# Reshaping an antibody interface with a putative quinol monooxygenase

The starting design is an antibody Fv that sits across two helical stretches and an adjoining loop of a putative quinol monooxygenase from Exiguobacterium. All structures here are predictions, and every effect on binding is computed from the modelled interface rather than measured.

Target: MKMYALIGKLVTRSGNRDKLVSILSEAAKEVGGIAGCEAYRVHVSLDEPDTVFVYEVWKSEETHQASLTIPEVKAYIDQARPILENVERIATLELRS

Starting Fv: VH: DVQLQESGPSLVKPSQTLSLTCSVTGDVKTYYRWSWIRKFPGNRLEYMGYVNLKGNTGYNPSLKSRISITRDTSKNQYYLDLNSVTTEDTATYYCANLSVGYWGQGTLVTVSA VL: DIVLTQSPATLSVTPGNSVSLSCRASQSVEFNLHWYQQKSHESPRLLIKFADVLMSGIPSRFSGSGSGTDFTLSINSVETEDFGMYFCQQSYSDNYTFGGGTKLEIK

Predicted starting complex, target first:
Amino acid sequence: MKMYALIGKLVTRSGNRDKLVSILSEAAKEVGGIAGCEAYRVHVSLDEPDTVFVYEVWKSEETHQASLTIPEVKAYIDQARPILENVERIATLELRS
Amino acid sequence: DVQLQESGPSLVKPSQTLSLTCSVTGDVKTYYRWSWIRKFPGNRLEYMGYVNLKGNTGYNPSLKSRISITRDTSKNQYYLDLNSVTTEDTATYYCANLSVGYWGQGTLVTVSA
Amino acid sequence: DIVLTQSPATLSVTPGNSVSLSCRASQSVEFNLHWYQQKSHESPRLLIKFADVLMSGIPSRFSGSGSGTDFTLSINSVETEDFGMYFCQQSYSDNYTFGGGTKLEIK
């Protein structure tokens, strides 16, 4: 079965990295319990200030798309939006092992 | 528009089971987690636990031996059962979705002989 | 359990003046600290999430600050509808806890 993975890059307004980590870590507890989510990992960049990476693995692209309609997920996104400068999906991936 | 309404008996005798229903109306089928919270006389709030869309639960350790939270997704109803109640369980009980900030109106349950 | 200690227990204020309410956690909760208002005979109303994120529909006179163990809710130019109880709540641990509350009353 081919799993769908993605890497997101989130750049915060200056000084807001750890607040974003707090929001995303709470959201990860909710998303990690959603059917079809196999991994949700929040990382701070060691190279770039105010930068967070999220690695996600889903059973399929469809399960990932369905998660975006979950109101709690939308609420966490809305709570993060004021502290974000940029959000970019930097890779979409097929898990092979 | 999501609305929450708690229902059940307002008076329960000691040693019995307190059973409450949370009815959720509106566009609610995709909401993931529903919680129960209670407020004691004197304004102390206590988180009791949750049930999520997968049926998983998490309970306050102080209640874990007595509490059960369940759901019927076809009816959009969530249930609280608290066994072996005492007068210390007298409180106003709320159902809520804490991620989005929706709370029911609350229902006062008095435990009295 | 993470204990949240709110101070003062009661705060008397004349409308138009500004106030600050304190919440102190027994251990770091990072930014996972949220503020509620509860008026008599009403449900709690979520004001602020994650220390300082103002919820939609909440007046801009409310603001929050802090991280770790020390948090503040500020109300700039208190209005008569602001009187009531204020609670902090942490979601850092899976066993959520609430503070004991601050009663905001007219002076």
């Amino acid at each position: 079965m081919k799993m769908y993975a993605l890497i997101g890059k989130l750049v915060t307004r200056s000084g807001n990295r750890d607040k974003l980590v707090s929001i995303l870590s709470e959201a990860a507890k909710e998303v990690g319990g959603i059917a079809g989510c196999e991994a949700y990992r929040v990382h701070v960049s060691l190279d770039e200030p105010d930068t967070v990476f999220v690695y996600e693995v889903w059973k399929s692209e469809e399960t990932h798309q369905a998660s975006l309609t979950i109101p709690e997920v939308k609420a966490y996104i809305d709570q993060a939006r004021p502290i974000l400068e940029n959000v970019e999906r930097i890779a979409t991936l097929e898990l092979r092992s | 528009d999501v609305q929450l309404q708690e229902s059940g008996p307002s008076l329960v005798k000691p040693s019995q089971t307190l059973s409450l229903t949370c009815s959720v109306t509106g566009d609610v089928k995709t909401y993931y987690r529903w919680s129960w919270i209670r407020k004691f006389p004197g304004n102390r709030l206590e988180y009791m636990g949750y049930v999520n869309l997968k049926g998983n639960t998490g309970y306050n350790p102080s209640l874990k031996s007595r509490i059960s939270i369940t759901r019927d997704t076809s009816k959009n109803q969530y249930y609280l059962d608290l066994n072996s109640v005492t007068t210390e369980d007298t409180a106003t009980y709320y159902c809520a979705n804490l991620s989005v900030g929706y709370w029911g109106q609350g229902t006062l349950v008095t435990v009295s002989a | 359990d993470i204990v949240l200690t709110q101070s003062p227990a009661t705060l008397s204020v004349t409308p138009g003046n500004s106030v600050s309410l304190s919440c102190r956690a027994s251990q770091s909760v990072e930014f996972n600290l949220h503020w509620y208002q509860q008026k008599s005979h009403e449900s709690p109303r979520l004001l602020i999430k994650f220390a300082d994120v103002l919820m939609s529909g909440i007046p801009s006179r409310f603001s929050g600050s802090g991280s770790g163990t020390d948090f503040t809710l500020s109300i700039n130019s208190v209005e008569t509808e602001d009187f009531g109880m204020y609670f902090c709540q942490q979601s850092y641990s899976d066993n959520y806890t609430f503070g004991g509350g601050t009663k905001l009353e007219i002076k």

Binder residues carry H: or L: for the heavy or light chain, and target residues have no prefix. Numbering is sequential along each chain, with no antibody scheme applied.

The heavy chain surrounds E72 with H:Y31, H:N97, H:S99, H:V100 and backbone hydrogen bonds from CDR-H1. H:Y32 rests on the loop at G33 and I34, while H:R33 forms a salt bridge with E30. In the light chain, L:F50 spans both helices, and L:K49, L:D52 and L:D94 pair with E26, K19 and K29, respectively. Each variant is built on and compared with the template, meaning the best design so far.

## L:F31→G + L:F50→W

The variant with L:F31→G + L:F50→W is predicted to bind more weakly and is dropped. Glycine gives up the ring that lies against D18, K19 and S22, and neighbouring L:N32 loses its hydrogen bond to E26. Tryptophan keeps the partners of L:F50, adding contact with K19 and a hydrogen bond to Q79. That makes glycine the likelier cause, though the pair cannot be separated.

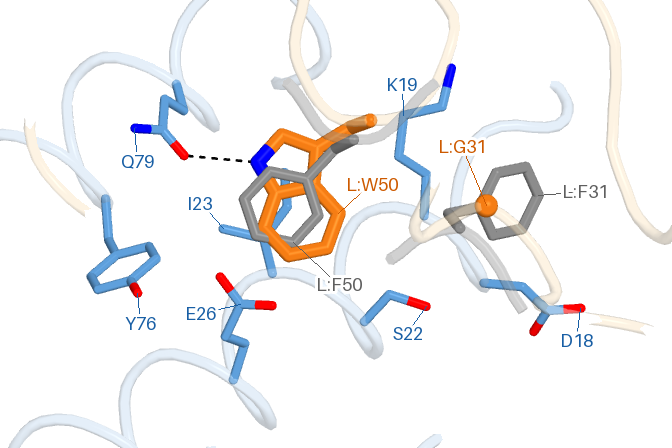
L:F31→G and L:F50→W near K19, S22, Y76 and Q79, with old side chains gray, new ones orange and target residues blue. The close-ups each come from a single predicted structure, whose polar contacts are dashed; the discussion ignores those that don't recur across predictions.

## H:R33→K + L:D94→S

Combining H:R33→K + L:D94→S is predicted to impair binding severely, so the template stays. The original residues form salt bridges with E30 and K29. Lysine preserves its position's charge whereas serine does not, but the complex is too uncertain to show which contacts survive.

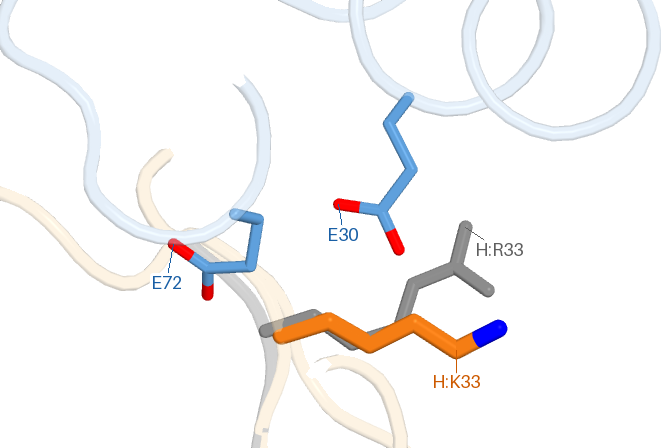
H:R33→K beside E30 and E72, with the variant laid onto the template's pose.

## H:Y32→W + L:F50→L

H:Y32→W + L:F50→L is computed to be strongly unfavorable and is not kept. Tryptophan loses the tyrosine's hold on G33 and I34 and only grazes the target, while adjacent H:R33 loses its bonds to E30 and E72. Leucine still meets S22 and I23 but no longer reaches E26, Y76 or Q79. One side chain may be too bulky for its site and the other too small to span the helices.

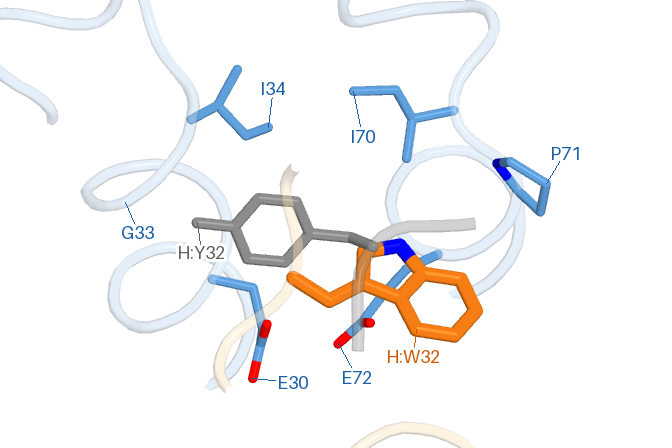
H:Y32→W among E30, G33, I34, I70 and E72.

## L:D94→S

With L:D94→S alone, the Fv is predicted to bind far more weakly, and aspartate stays. Serine cannot replace the CDR-L3 salt bridge to K29, and the variant has no reliable placement on the target. A negative charge here probably helps this template settle. This mutation could also account for the earlier result with H:R33→K.

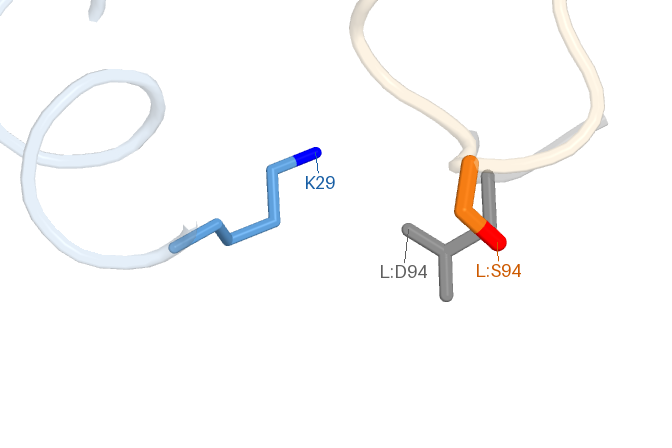
L:D94→S beside K29, with the variant superimposed on the template's pose.

## H:N97→T + H:V100→I

The CDR-H3 pair H:N97→T + H:V100→I is predicted to impair binding and is set aside. Isoleucine touches E72 as valine does, but threonine loses the asparagine's hydrogen bond to it, perhaps because its polar group has less reach. The H:R33 salt bridge to E30 and the H:S99 hydrogen bond to Y76 also disappear.

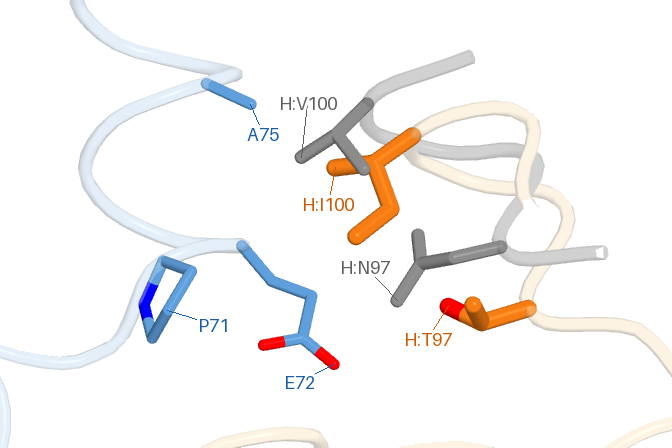
H:N97→T and H:V100→I next to P71, E72 and A75.

## H:S99→G

Weaker binding is predicted for H:S99→G, leaving the template unchanged. Serine hydrogen bonds to E30 and Y76, lies against E72 and Y76, and reaches Q79 through its backbone. Glycine makes only glancing contacts. Both the missing side chain and a more flexible loop could contribute.

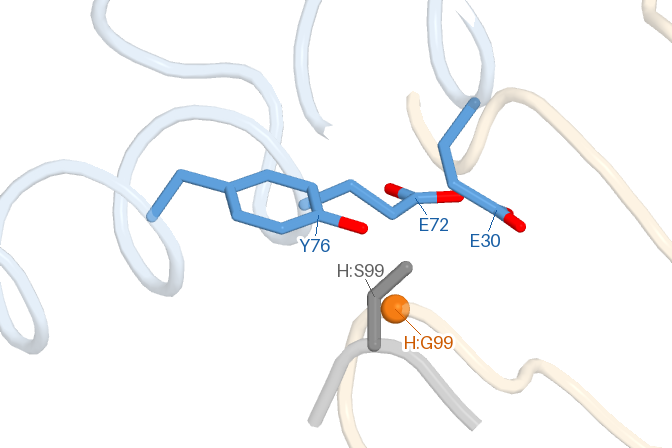
H:S99→G with E30, E72 and Y76.

## L:E30→Q

L:E30→Q is predicted to improve binding, and this variant becomes the template. Either side chain only brushes S22 from CDR-L1, so the contacts do not explain the gain. Removing a negative charge near a helix bearing D18 and E26 might ease repulsion.

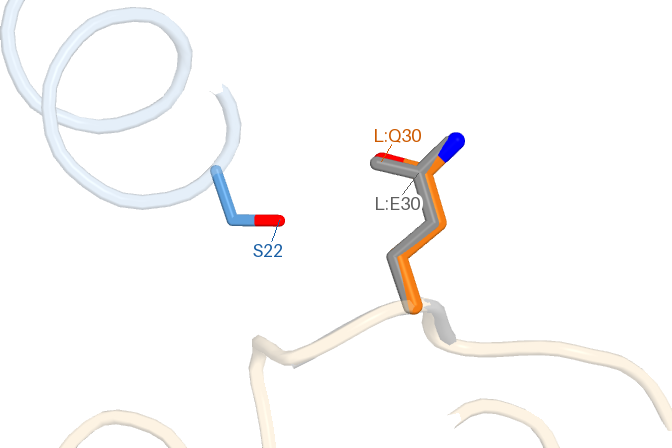
L:E30→Q beside S22.

## H:R33→K + L:Q30→E

Predicted binding is essentially unchanged by H:R33→K + L:Q30→E, so the template keeps H:R33 and L:Q30. Lysine reproduces the arginine's salt bridge with E30 and its backbone hydrogen bond to E72, suggesting that either cation can serve. The light-chain reversion still just skims S22. The contacts do not show why undoing the previous gain has no clear cost in this pairing.

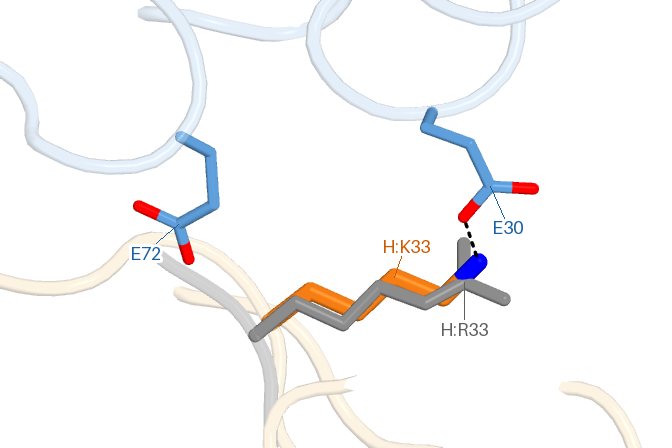
H:R33→K next to E30 and E72.

## H:T30→I + L:D52→N

H:T30→I + L:D52→N is computed to be roughly neutral and is not adopted. Isoleucine, like threonine, stays at the fringe near P71. Asparagine replaces the salt bridge to K19 with a hydrogen bond, so a neutral polar partner may be enough for that lysine.

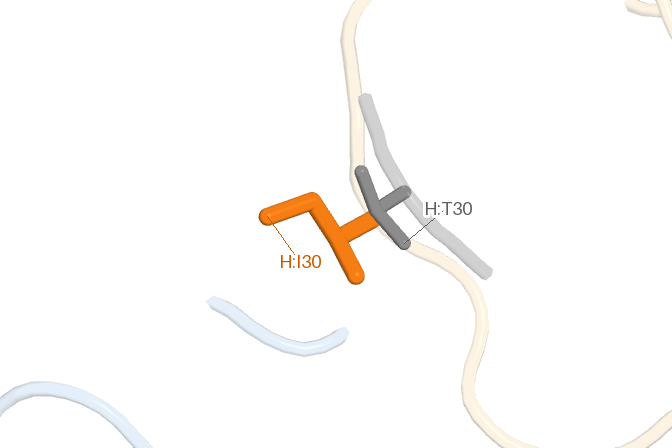
H:T30→I, with no target residue close enough to be drawn.

## H:Y32→R

The H:Y32→R variant is predicted to bind more weakly, and tyrosine is retained. In the template its ring covers V31, G33 and I34. Arginine lies against I70 and E72 instead, keeping the backbone hydrogen bond to E72 but forming no salt bridge. The likely cost is leaving the loop uncovered.

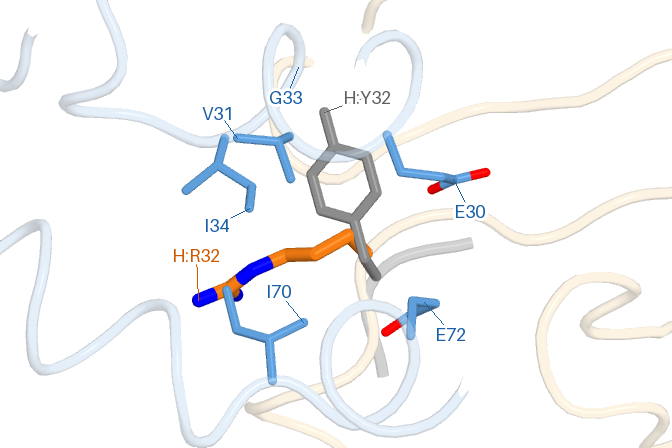
H:Y32→R among V31, G33, I34, I70 and E72.

## L:K49→T + L:S91→D

A large loss of binding is predicted for L:K49→T + L:S91→D, which is discarded. Both original residues engage E26, the framework lysine through a salt bridge and the serine through a hydrogen bond. No dependable structure emerges for the variant. Removing a positive charge while adding a negative one beside a glutamate plausibly creates repulsion.

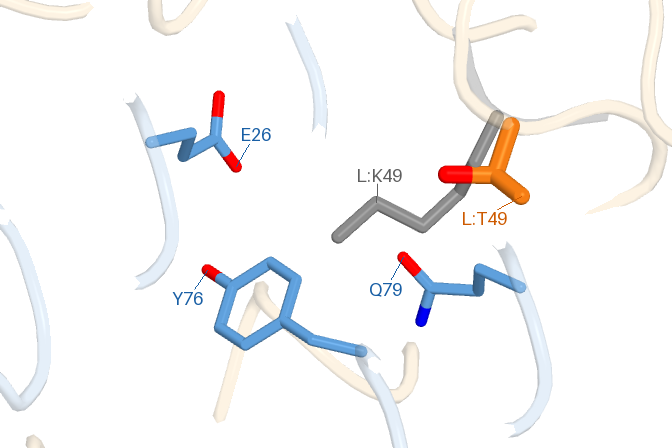
L:K49→T near E26, Y76 and Q79, with the variant overlaid on the template's pose.

## H:Y31→L + H:Y32→D

Replacing both tyrosines through H:Y31→L + H:Y32→D is computed to be unfavorable, so they stay. Leucine still meets P71 and E72. Aspartate touches V31 and G33 and hydrogen bonds to the G33 backbone, but misses I34. Tryptophan, arginine and aspartate at this position all lose I34, which suggests that this nonpolar contact is part of the tyrosine's value.

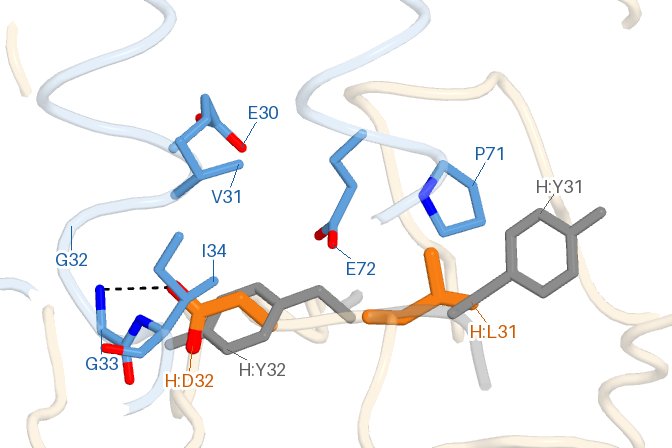
H:Y31→L and H:Y32→D with V31, G33, I34, P71 and E72.

## H:T30→N + H:S99→L

With H:T30→N + H:S99→L, the Fv is predicted to bind more tightly, and both mutations enter the template. Asparagine only skims the stretch from T69 to E72. Leucine stays against E72 and Y76 but gives up the hydrogen bonds to Y76 and Q79, and the L:K49 salt bridge to E26 is lost too.

A larger nonpolar side chain may fill the space beside the Y76 ring well enough to outweigh those losses. That would also fit the glycine result, although neither mutation is tested alone.

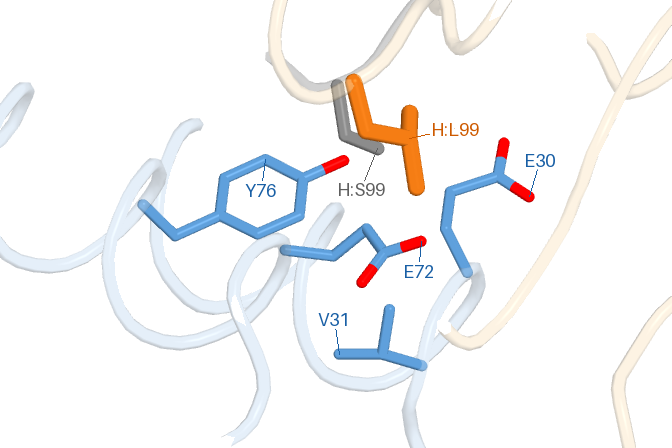
H:S99→L among E30, V31, E72 and Y76.

## L:S91→F

L:S91→F is predicted to impair binding greatly and is not carried forward. Serine donates a hydrogen bond to E26 while its backbone bonds to K29. The phenylalanine variant cannot be placed with any certainty. Taken with the earlier aspartate variant, this suggests a site suited to a small, uncharged hydrogen bond donor.

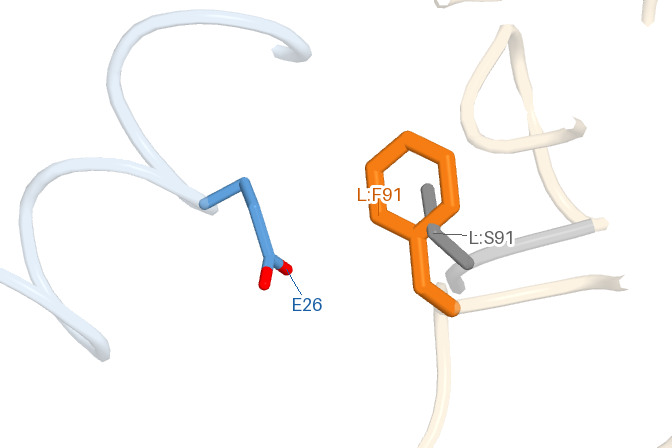
L:S91→F beside E26.

## H:K54→Q + L:F50→G

The pair H:K54→Q + L:F50→G is computed to be highly unfavorable, and the template stands. Glutamine preserves the lysine's hydrogen bond to the G33 backbone. Glycine removes the ring that rests on I23, E26, Y76 and Q79, leaving only a faint contact with Q79. The resulting gap is the more probable cause.

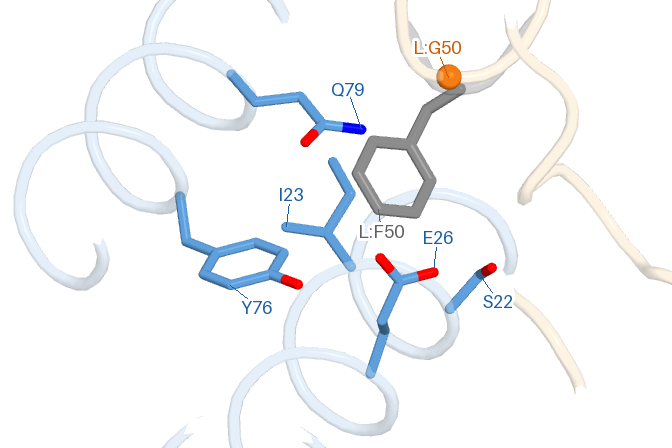
L:F50→G with S22, I23, E26, Y76 and Q79.

## H:K54→N + L:V53→I

Tighter binding is predicted for H:K54→N + L:V53→I, and both are kept. Asparagine maintains the hydrogen bond to the G33 backbone, and isoleucine rests on Q79 as valine does. The new contacts appear at E30, where H:R33 adds packing and a hydrogen bond to the target backbone, and H:L99 now touches as well. A subtle reseating of the Fv may be responsible, but neither mutation can be credited individually.

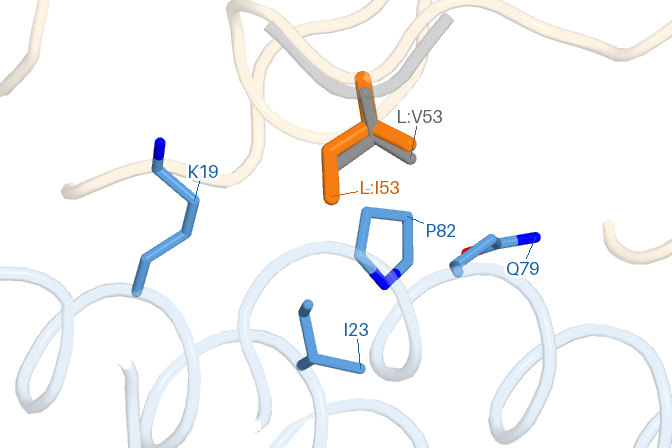
L:V53→I near K19, I23, Q79 and P82.

## The resulting design

The best design overall carries H:T30→N + H:K54→N + H:S99→L + L:E30→Q + L:V53→I. It is predicted to bind far more tightly than the starting Fv, and its interface is modelled with confidence.

Final Fv: VH: DVQLQESGPSLVKPSQTLSLTCSVTGDVKNYYRWSWIRKFPGNRLEYMGYVNLNGNTGYNPSLKSRISITRDTSKNQYYLDLNSVTTEDTATYYCANLLVGYWGQGTLVTVSA VL: DIVLTQSPATLSVTPGNSVSLSCRASQSVQFNLHWYQQKSHESPRLLIKFADILMSGIPSRFSGSGSGTDFTLSINSVETEDFGMYFCQQSYSDNYTFGGGTKLEIK

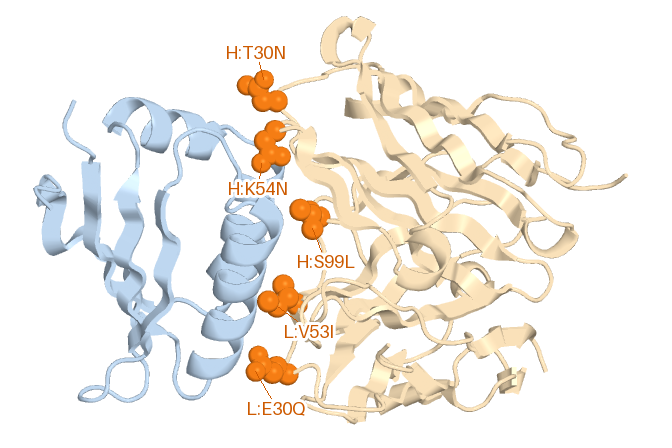
The whole final complex, with the target pale blue, the binder pale orange and side chains that differ from the start as orange spheres.

## What this target wants from a binder

The predictions favor well-fitted aromatic rings: tyrosine at H:32 over V31, G33 and I34, a ring at L:50 spanning I23 and Y76, and probably phenylalanine at L:31 against D18, K19 and S22. Leucine at H:99 and isoleucine at L:53 suit the surface around Y76 and Q79, though each is favored only as part of a pair.

Around the target's glutamates, the models prefer positive charges and hydrogen bond donors. E30 takes arginine or lysine at H:33, E26 takes L:S91 and L:N32, and E72 takes H:N97 and the CDR-H1 backbone. Neutral amides fit at the edge positions H:30 and L:30, and at H:54 against the G33 backbone.

Salt bridges need judging one by one. Those from L:D52 and L:K49 appear dispensable, whereas removing the acid at L:94 is predicted to be very costly in the starting design. That aspartate is worth keeping, even though its bridge to K29 is not among the final contacts.

The predictions argue against glycine where a side chain supplies packing, replacements at H:32 that abandon I34, and bulk or negative charge at L:91 beside E26.